Side-chain swaps in a minibinder against archaeal Cas5

A tyrosine stands out in this site, offering a binder both its backbone for strand pairing and its ring for packing. It belongs to an archaeal CRISPR-associated protein of the Cas5 family, the target of a 63-residue minibinder. Every structure and binding outcome here is predicted from a model, and none is measured.

Target sequence: MEVLRATIRAMTASFRYPMFMVGYQPTYRVPPISTVYGLLSAAKGEKVYLQDLQIGYDFVAEGRGLDLERIHIYGDAKKTRPVTFQGTDVINRDFLYNCTLTLYLTDMRFREYLKRPRYNLLLGRQSDLAWVEALDPVTLIEQESVEIQNTIVPFTGDIPGQVVSLPSDFTDEAERRPLRVMPYCIVDSPQTVSPGYLDPERNVGVYLHDFRD

Starting binder: MSKVEKELIELAQKYNGILRITDDSATLEYEEDGKIVYKFFEIFPDVGEEQFRPYGEYTYEIF

Folding the sequences together gives this model.
């Protein structure tokens, strides 16, 4: 299967947990699927939908740090109306340092989009700037069994890892409710999936996410 | 005031809640039907315009 492999770098990245954390905001070790599609949408200049292509990726970081993040607060516990600015607070937020996203795309048109992205590419916060280091056509080899790591896959109960519930998409309604909340597994160490794909140049297993009906 | 900030404040008005907003995220906390609801939003650029989207929700019952 011919795909585009994009090597995307960032000096910092931060993937916010959906759960509220008082005083501390952890980061996932890999980007959620929605963050990757958001990056693709920024490159294209149009919304990229889950069904538009298949994606696979791995993500590695050299280190982790803590940053101070200012929070602006509106409204109060007395429920005073109108809702007005009440002040600021400061929390600690995890970030990942010296990051590489290796992204596999089944739509080769993204070569041009990623070469000349319409908007800044981000891996988290608006200051977590990413850039494209390389764009390579690659032939993935389908295999009955392949090892994957440093990635996210659907939770099936067969693969050990951190289980997370993440929205894959959301509605276009004014409140933008989550459309798909699916269990996923974050895979840090080598795990076997069947079937899968091999990138023979990197000798790395690839799980291709497919949201088509 | 940005368009996203204005829209999120309007949402806080609707729920009579507390909004906490940063560069790339917001949390709306409000009370509904004897429960405390936390809605989590991501703030991101989309097609040349700053936008927000939900990425999580937590509900806590009041005893």

The binder's first strand pairs with target H72 and that tyrosine, Y74, while its helix reaches target V83 and its fourth strand meets the target loop around R176. Each mutant is compared with the parent sequence, meaning the best design so far.

With G17L applied, predicted binding is reduced. Binder G17, in the loop after the helix, only grazes target Y74, G75 and V83, and the mutant has no reliable pose. The turn may need glycine's small size or backbone freedom.

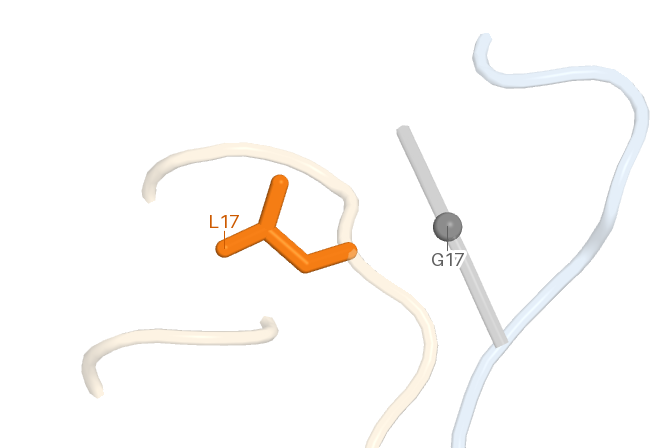
G17L, with the old residue gray and the new orange; target residues, blue elsewhere, are too distant to draw. Each close-up shows one of several predicted models, with close polar atoms joined by dashes; the text follows the consensus of the predictions, so the two can differ.

As far as modelled binding goes, K14R is neutral. The lysine on the binder's helix just brushes target E175, and arginine keeps the charge without finding a steady partner.

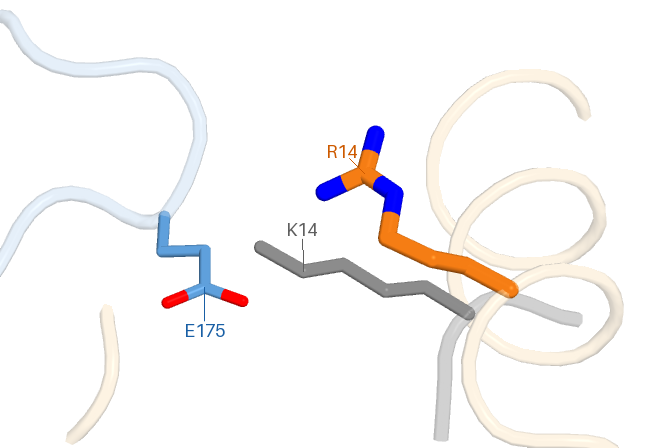
K14R beside target E175.

If Q13S/Y55P is applied, binding is expected to stay flat. On the helix, serine keeps glutamine's packing and backbone-directed hydrogen bond to target V83 but loses P82. In the fourth strand, proline gives up tyrosine's hydrogen bond to target R16 and packing against P18. The pose also shifts, which obscures each swap's effect.

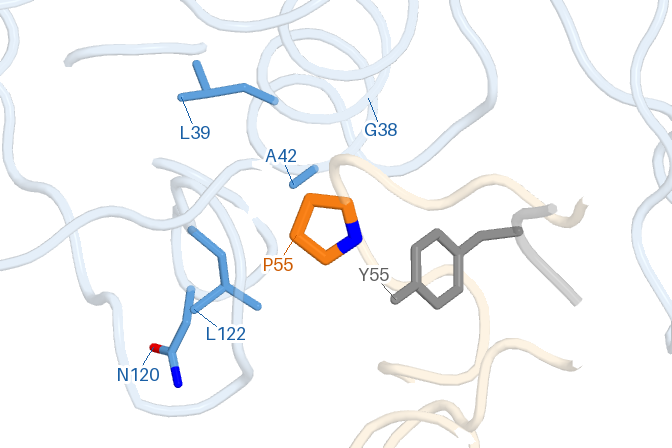
Y55P, with the old binder overlaid on the new pose, near target L39, A42 and L122.

Modelling places Q13T level with the parent sequence. Threonine only skims target R81, P82 and V83, so glutamine's hydrogen bond to the V83 backbone seems dispensable here.

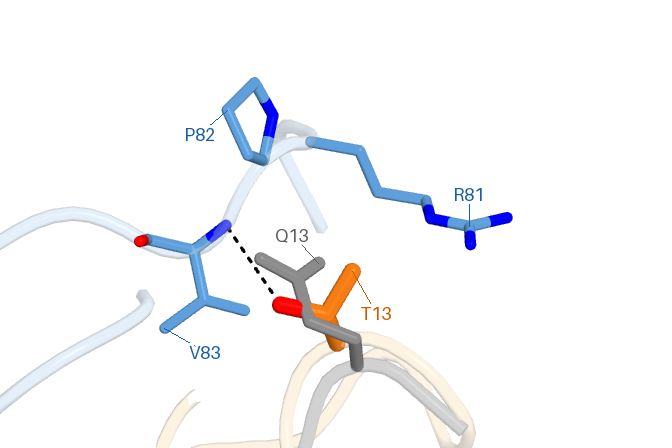
Q13T beside target R81, P82 and V83.

With L19K applied, predicted binding is greatly reduced. Binder L19, in the first strand, pairs backbone to backbone with target Y74 and packs against it, whereas the mutant cannot be placed confidently. A charge probably suits this hydrophobic contact poorly.

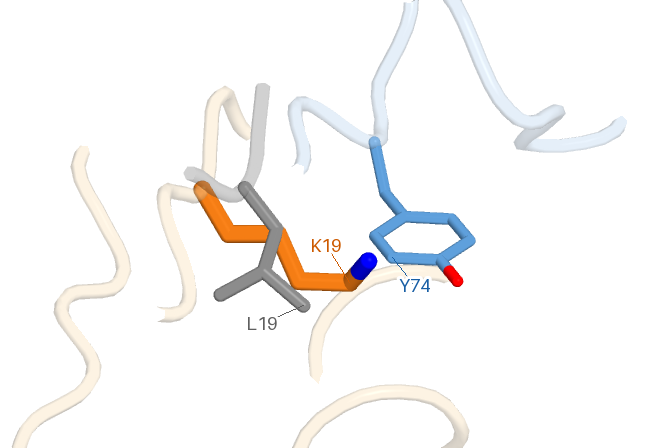
L19K beside target Y74.

For predicted binding, Q13N/P54L is beneficial, and this mutant becomes the parent sequence. Asparagine keeps the contacts with target V83. In the fourth strand, proline packs against target F170 and R176 through P178, while leucine packs against R177 and forms backbone hydrogen bonds with E175 and R176. Restoring the backbone NH that proline lacks may help, though neither swap is tested alone.

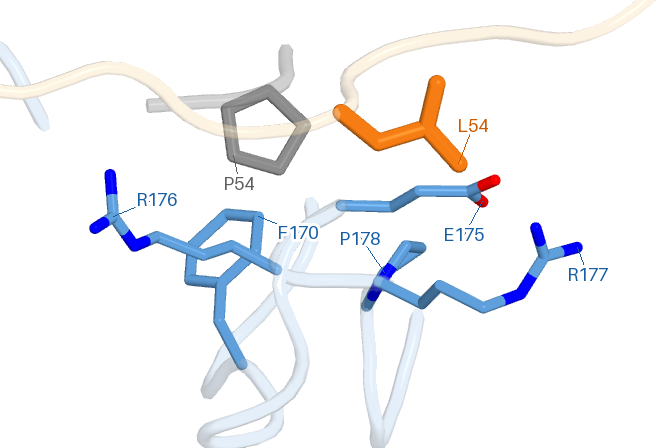
P54L among target F170, E175, R176 and R177.

If N13Q/E50V is applied, binding is expected to go down. Glutamine keeps target V83 and regains P82, but valine in the fourth strand loses glutamate's hydrogen bond to target Q126. That loss is a plausible cause, although the reversal at binder position 13 could also contribute.

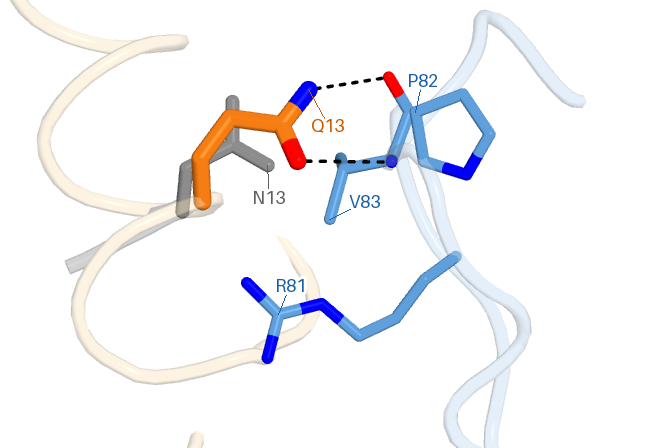
N13Q beside target R81, P82 and V83.

The prediction for Y38L is about level with the parent sequence. Neither side chain at this third-strand position holds a steady target contact, which probably explains the indifference.

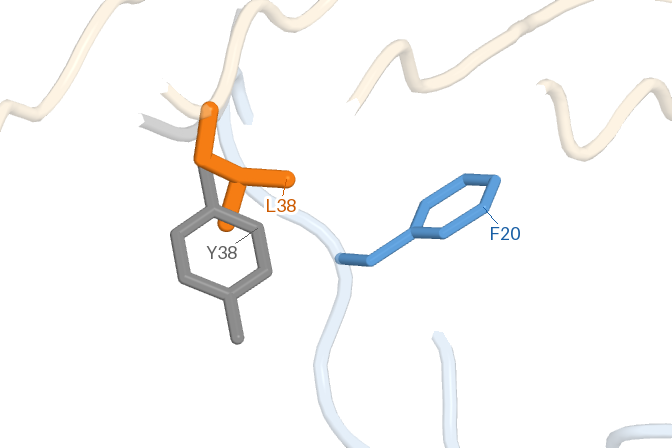
Y38L near target F20.

With S25Q/G48M applied, modelled binding is reduced. In the second strand, glutamine keeps serine's hydrogen bond to target R16 and adds one to the target's own Q25. Methionine packs against target S41 and Y119, where the loop glycine hardly reaches. However, the salt bridge from binder D46 to target K47 disappears, as does some other packing, so the added bulk may displace existing contacts.

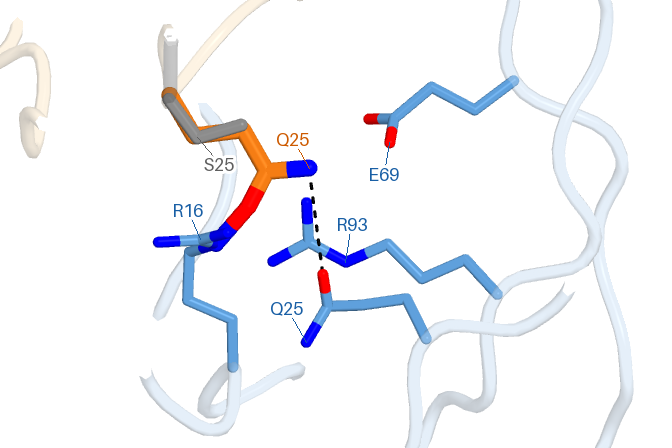
S25Q among target R16, Q25, E69 and R93.

As far as predicted binding goes, D24Q is severely detrimental. This binder loop aspartate forms salt bridges with target R16 and R93, despite lying near E69. Neutral glutamine leaves no dependable pose, suggesting that polarity alone cannot replace the charge.

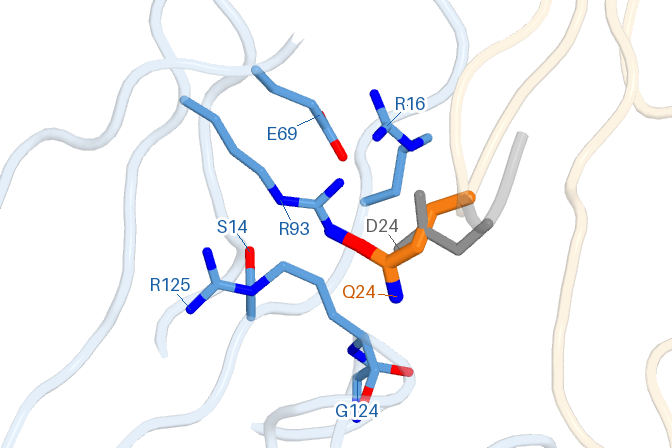
D24Q among target R16, E69, R93 and R125.

If V47Q is applied, computed binding goes down. The binder's loop valine rests against target G45, E46 and K47. Glutamine keeps E46 and gains packing and a backbone hydrogen bond with target Y119, but binder D46 again loses its salt bridge, which may outweigh those gains.

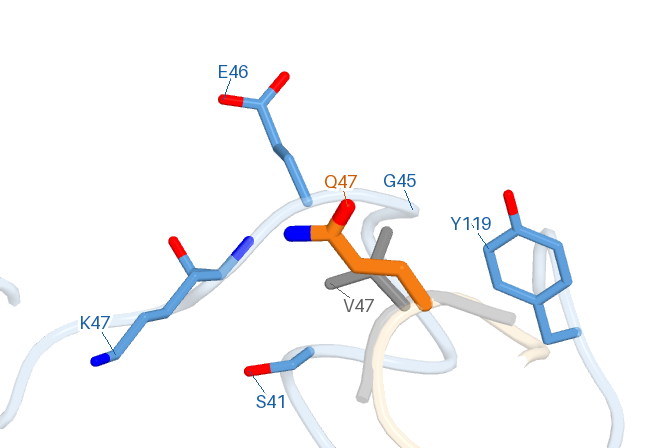
V47Q beside target G45, E46, K47 and Y119.

Modelling puts D24R far below the parent sequence. Aspartate's bridges to target R16 and R93 give way to an uncertain pose. Arginine probably repels that pair, and together with the glutamine result it points to a need for negative charge.

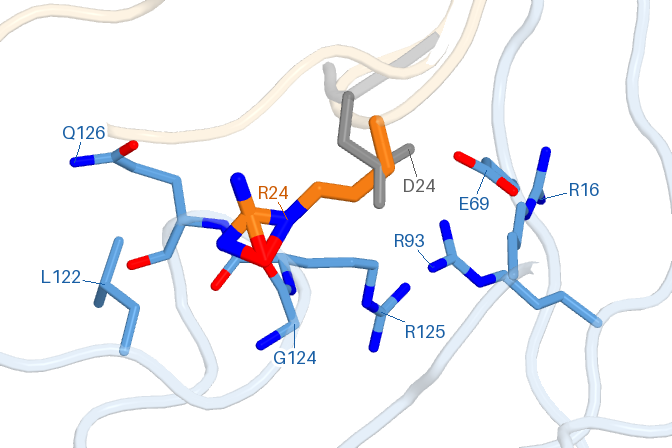
D24R among target R16, E69, R93 and R125.

With Y55L applied, predicted binding is enhanced, and the swap joins the parent sequence. Tyrosine at this stage packs against target P18, L166 and P167, while leucine takes P18 and F170. A smaller hydrophobic side chain may settle better into this patch. The binder's D46 salt bridge is lost here too, so its loss alone need not mean a setback.

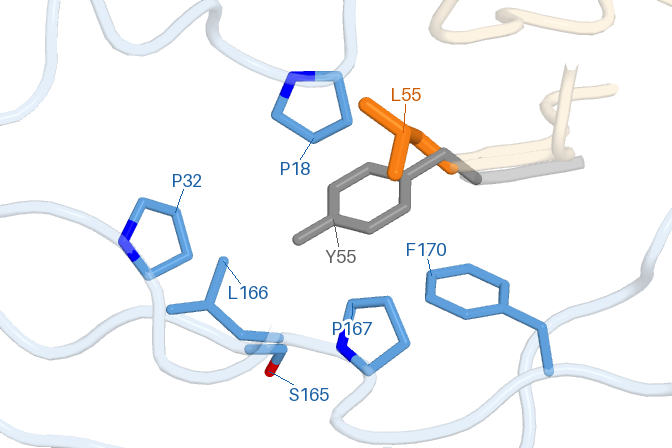
Y55L among target P18, L166, P167 and F170.

For modelled binding, Y15K is detrimental. The helix tyrosine hydrogen-bonds to target E175, but lysine makes no lasting contact despite its complementary charge. The ring's reach and rigidity may be what positions that bond.

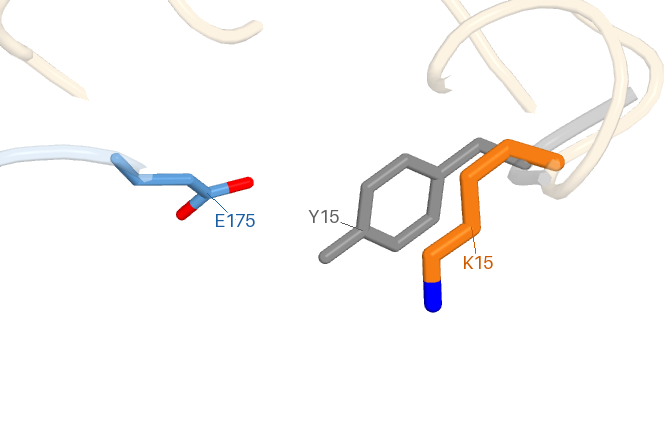
Y15K beside target E175.

If N13D/R53D is applied, binding is predicted to drop sharply. Both aspartates keep the old contacts and add salt bridges, from the helix to target R81 and from the fourth strand to target R176. Elsewhere, binder E57 loses its bridge to target R177, and binder V47 leaves target Y119. These contacts do not readily explain so large a fall.

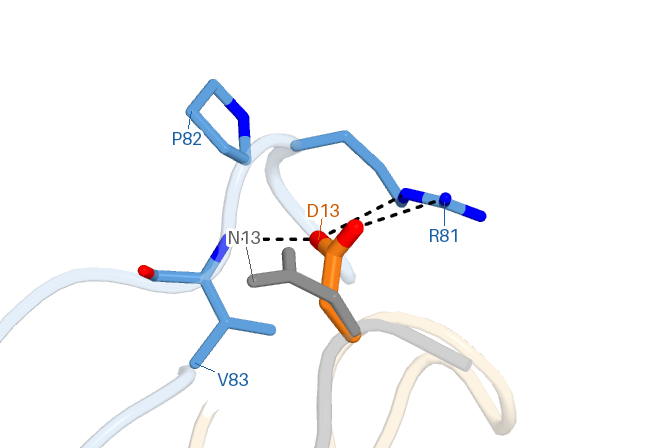
N13D beside target R81, P82 and V83.

The prediction for L54W falls below the parent sequence. Tryptophan keeps leucine's backbone bond to target R176 and packing against P178, but loses the E175 backbone bond and R177 packing. Its double ring may be too bulky to sit closely along this loop.

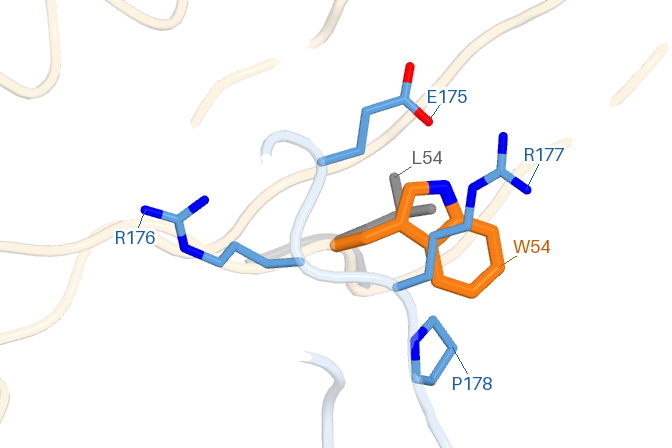
L54W beside target E175, R176, R177 and P178.

With T22Y applied, computed binding is reduced. In the first strand, tyrosine retains packing against target E69 and I71 and adds I91, but forfeits threonine's hydrogen bond to target R16. The small polar contact appears to be worth more than the extra surface.

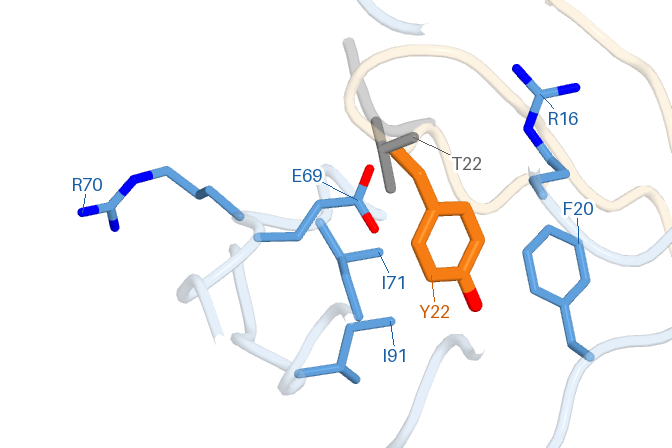
T22Y among target R16, E69, I71 and I91.

As far as predicted binding goes, L54Y is beneficial, and it is kept. Tyrosine preserves the backbone bonds to target E175 and R176 and the packing against R177, while trading P178 for E175. Binder Y38 and F40 also pick up target M21. A single ring seems to fit without disturbing the backbone pairing.

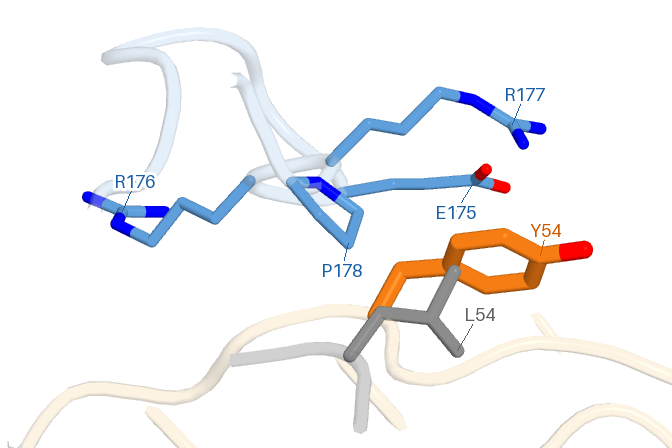
L54Y beside target E175, R176, R177 and P178.

That mutant is the best design overall. It carries Q13N/P54Y/Y55L relative to the start, has a confidently modelled interface and is predicted to bind far better.

Final binder: MSKVEKELIELANKYNGILRITDDSATLEYEEDGKIVYKFFEIFPDVGEEQFRYLGEYTYEIF

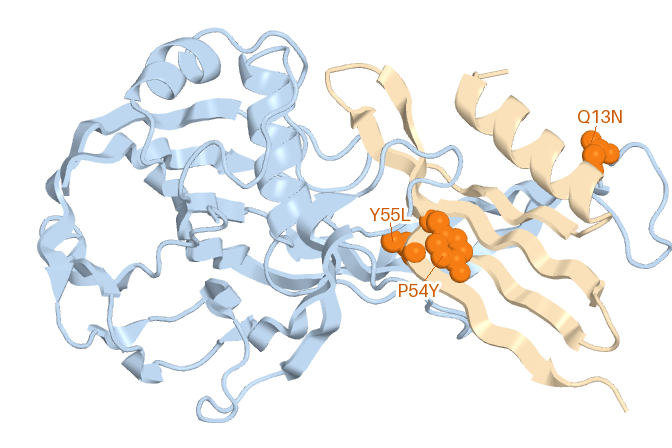
The final complex, with the target pale blue, the binder pale orange and the side chains that differ from the start as orange spheres.

Against this target, the predictions favor a binder that keeps hydrophobic L19 against target Y74, glycine at 17 in the preceding turn, and negatively charged D24 between target R16 and R93. They also favor the binder's small hydroxyl-bearing T22 near target R16, its Y15 facing target E175, and its compact V47 against the target loop around E46. In the fourth strand, the preference is for tyrosine at 54, with its backbone bonded to target E175 and R176, and leucine at 55 against target P18. Binder position 13 accepts several neutral polar side chains.

The swaps to avoid are those that put a charge at binder position 19, neutralize or reverse the one at 24, place tryptophan at 54, or introduce aspartates at 13 and 53 together. Added packing or a new salt bridge does not by itself improve predicted binding, so check what each swap displaces.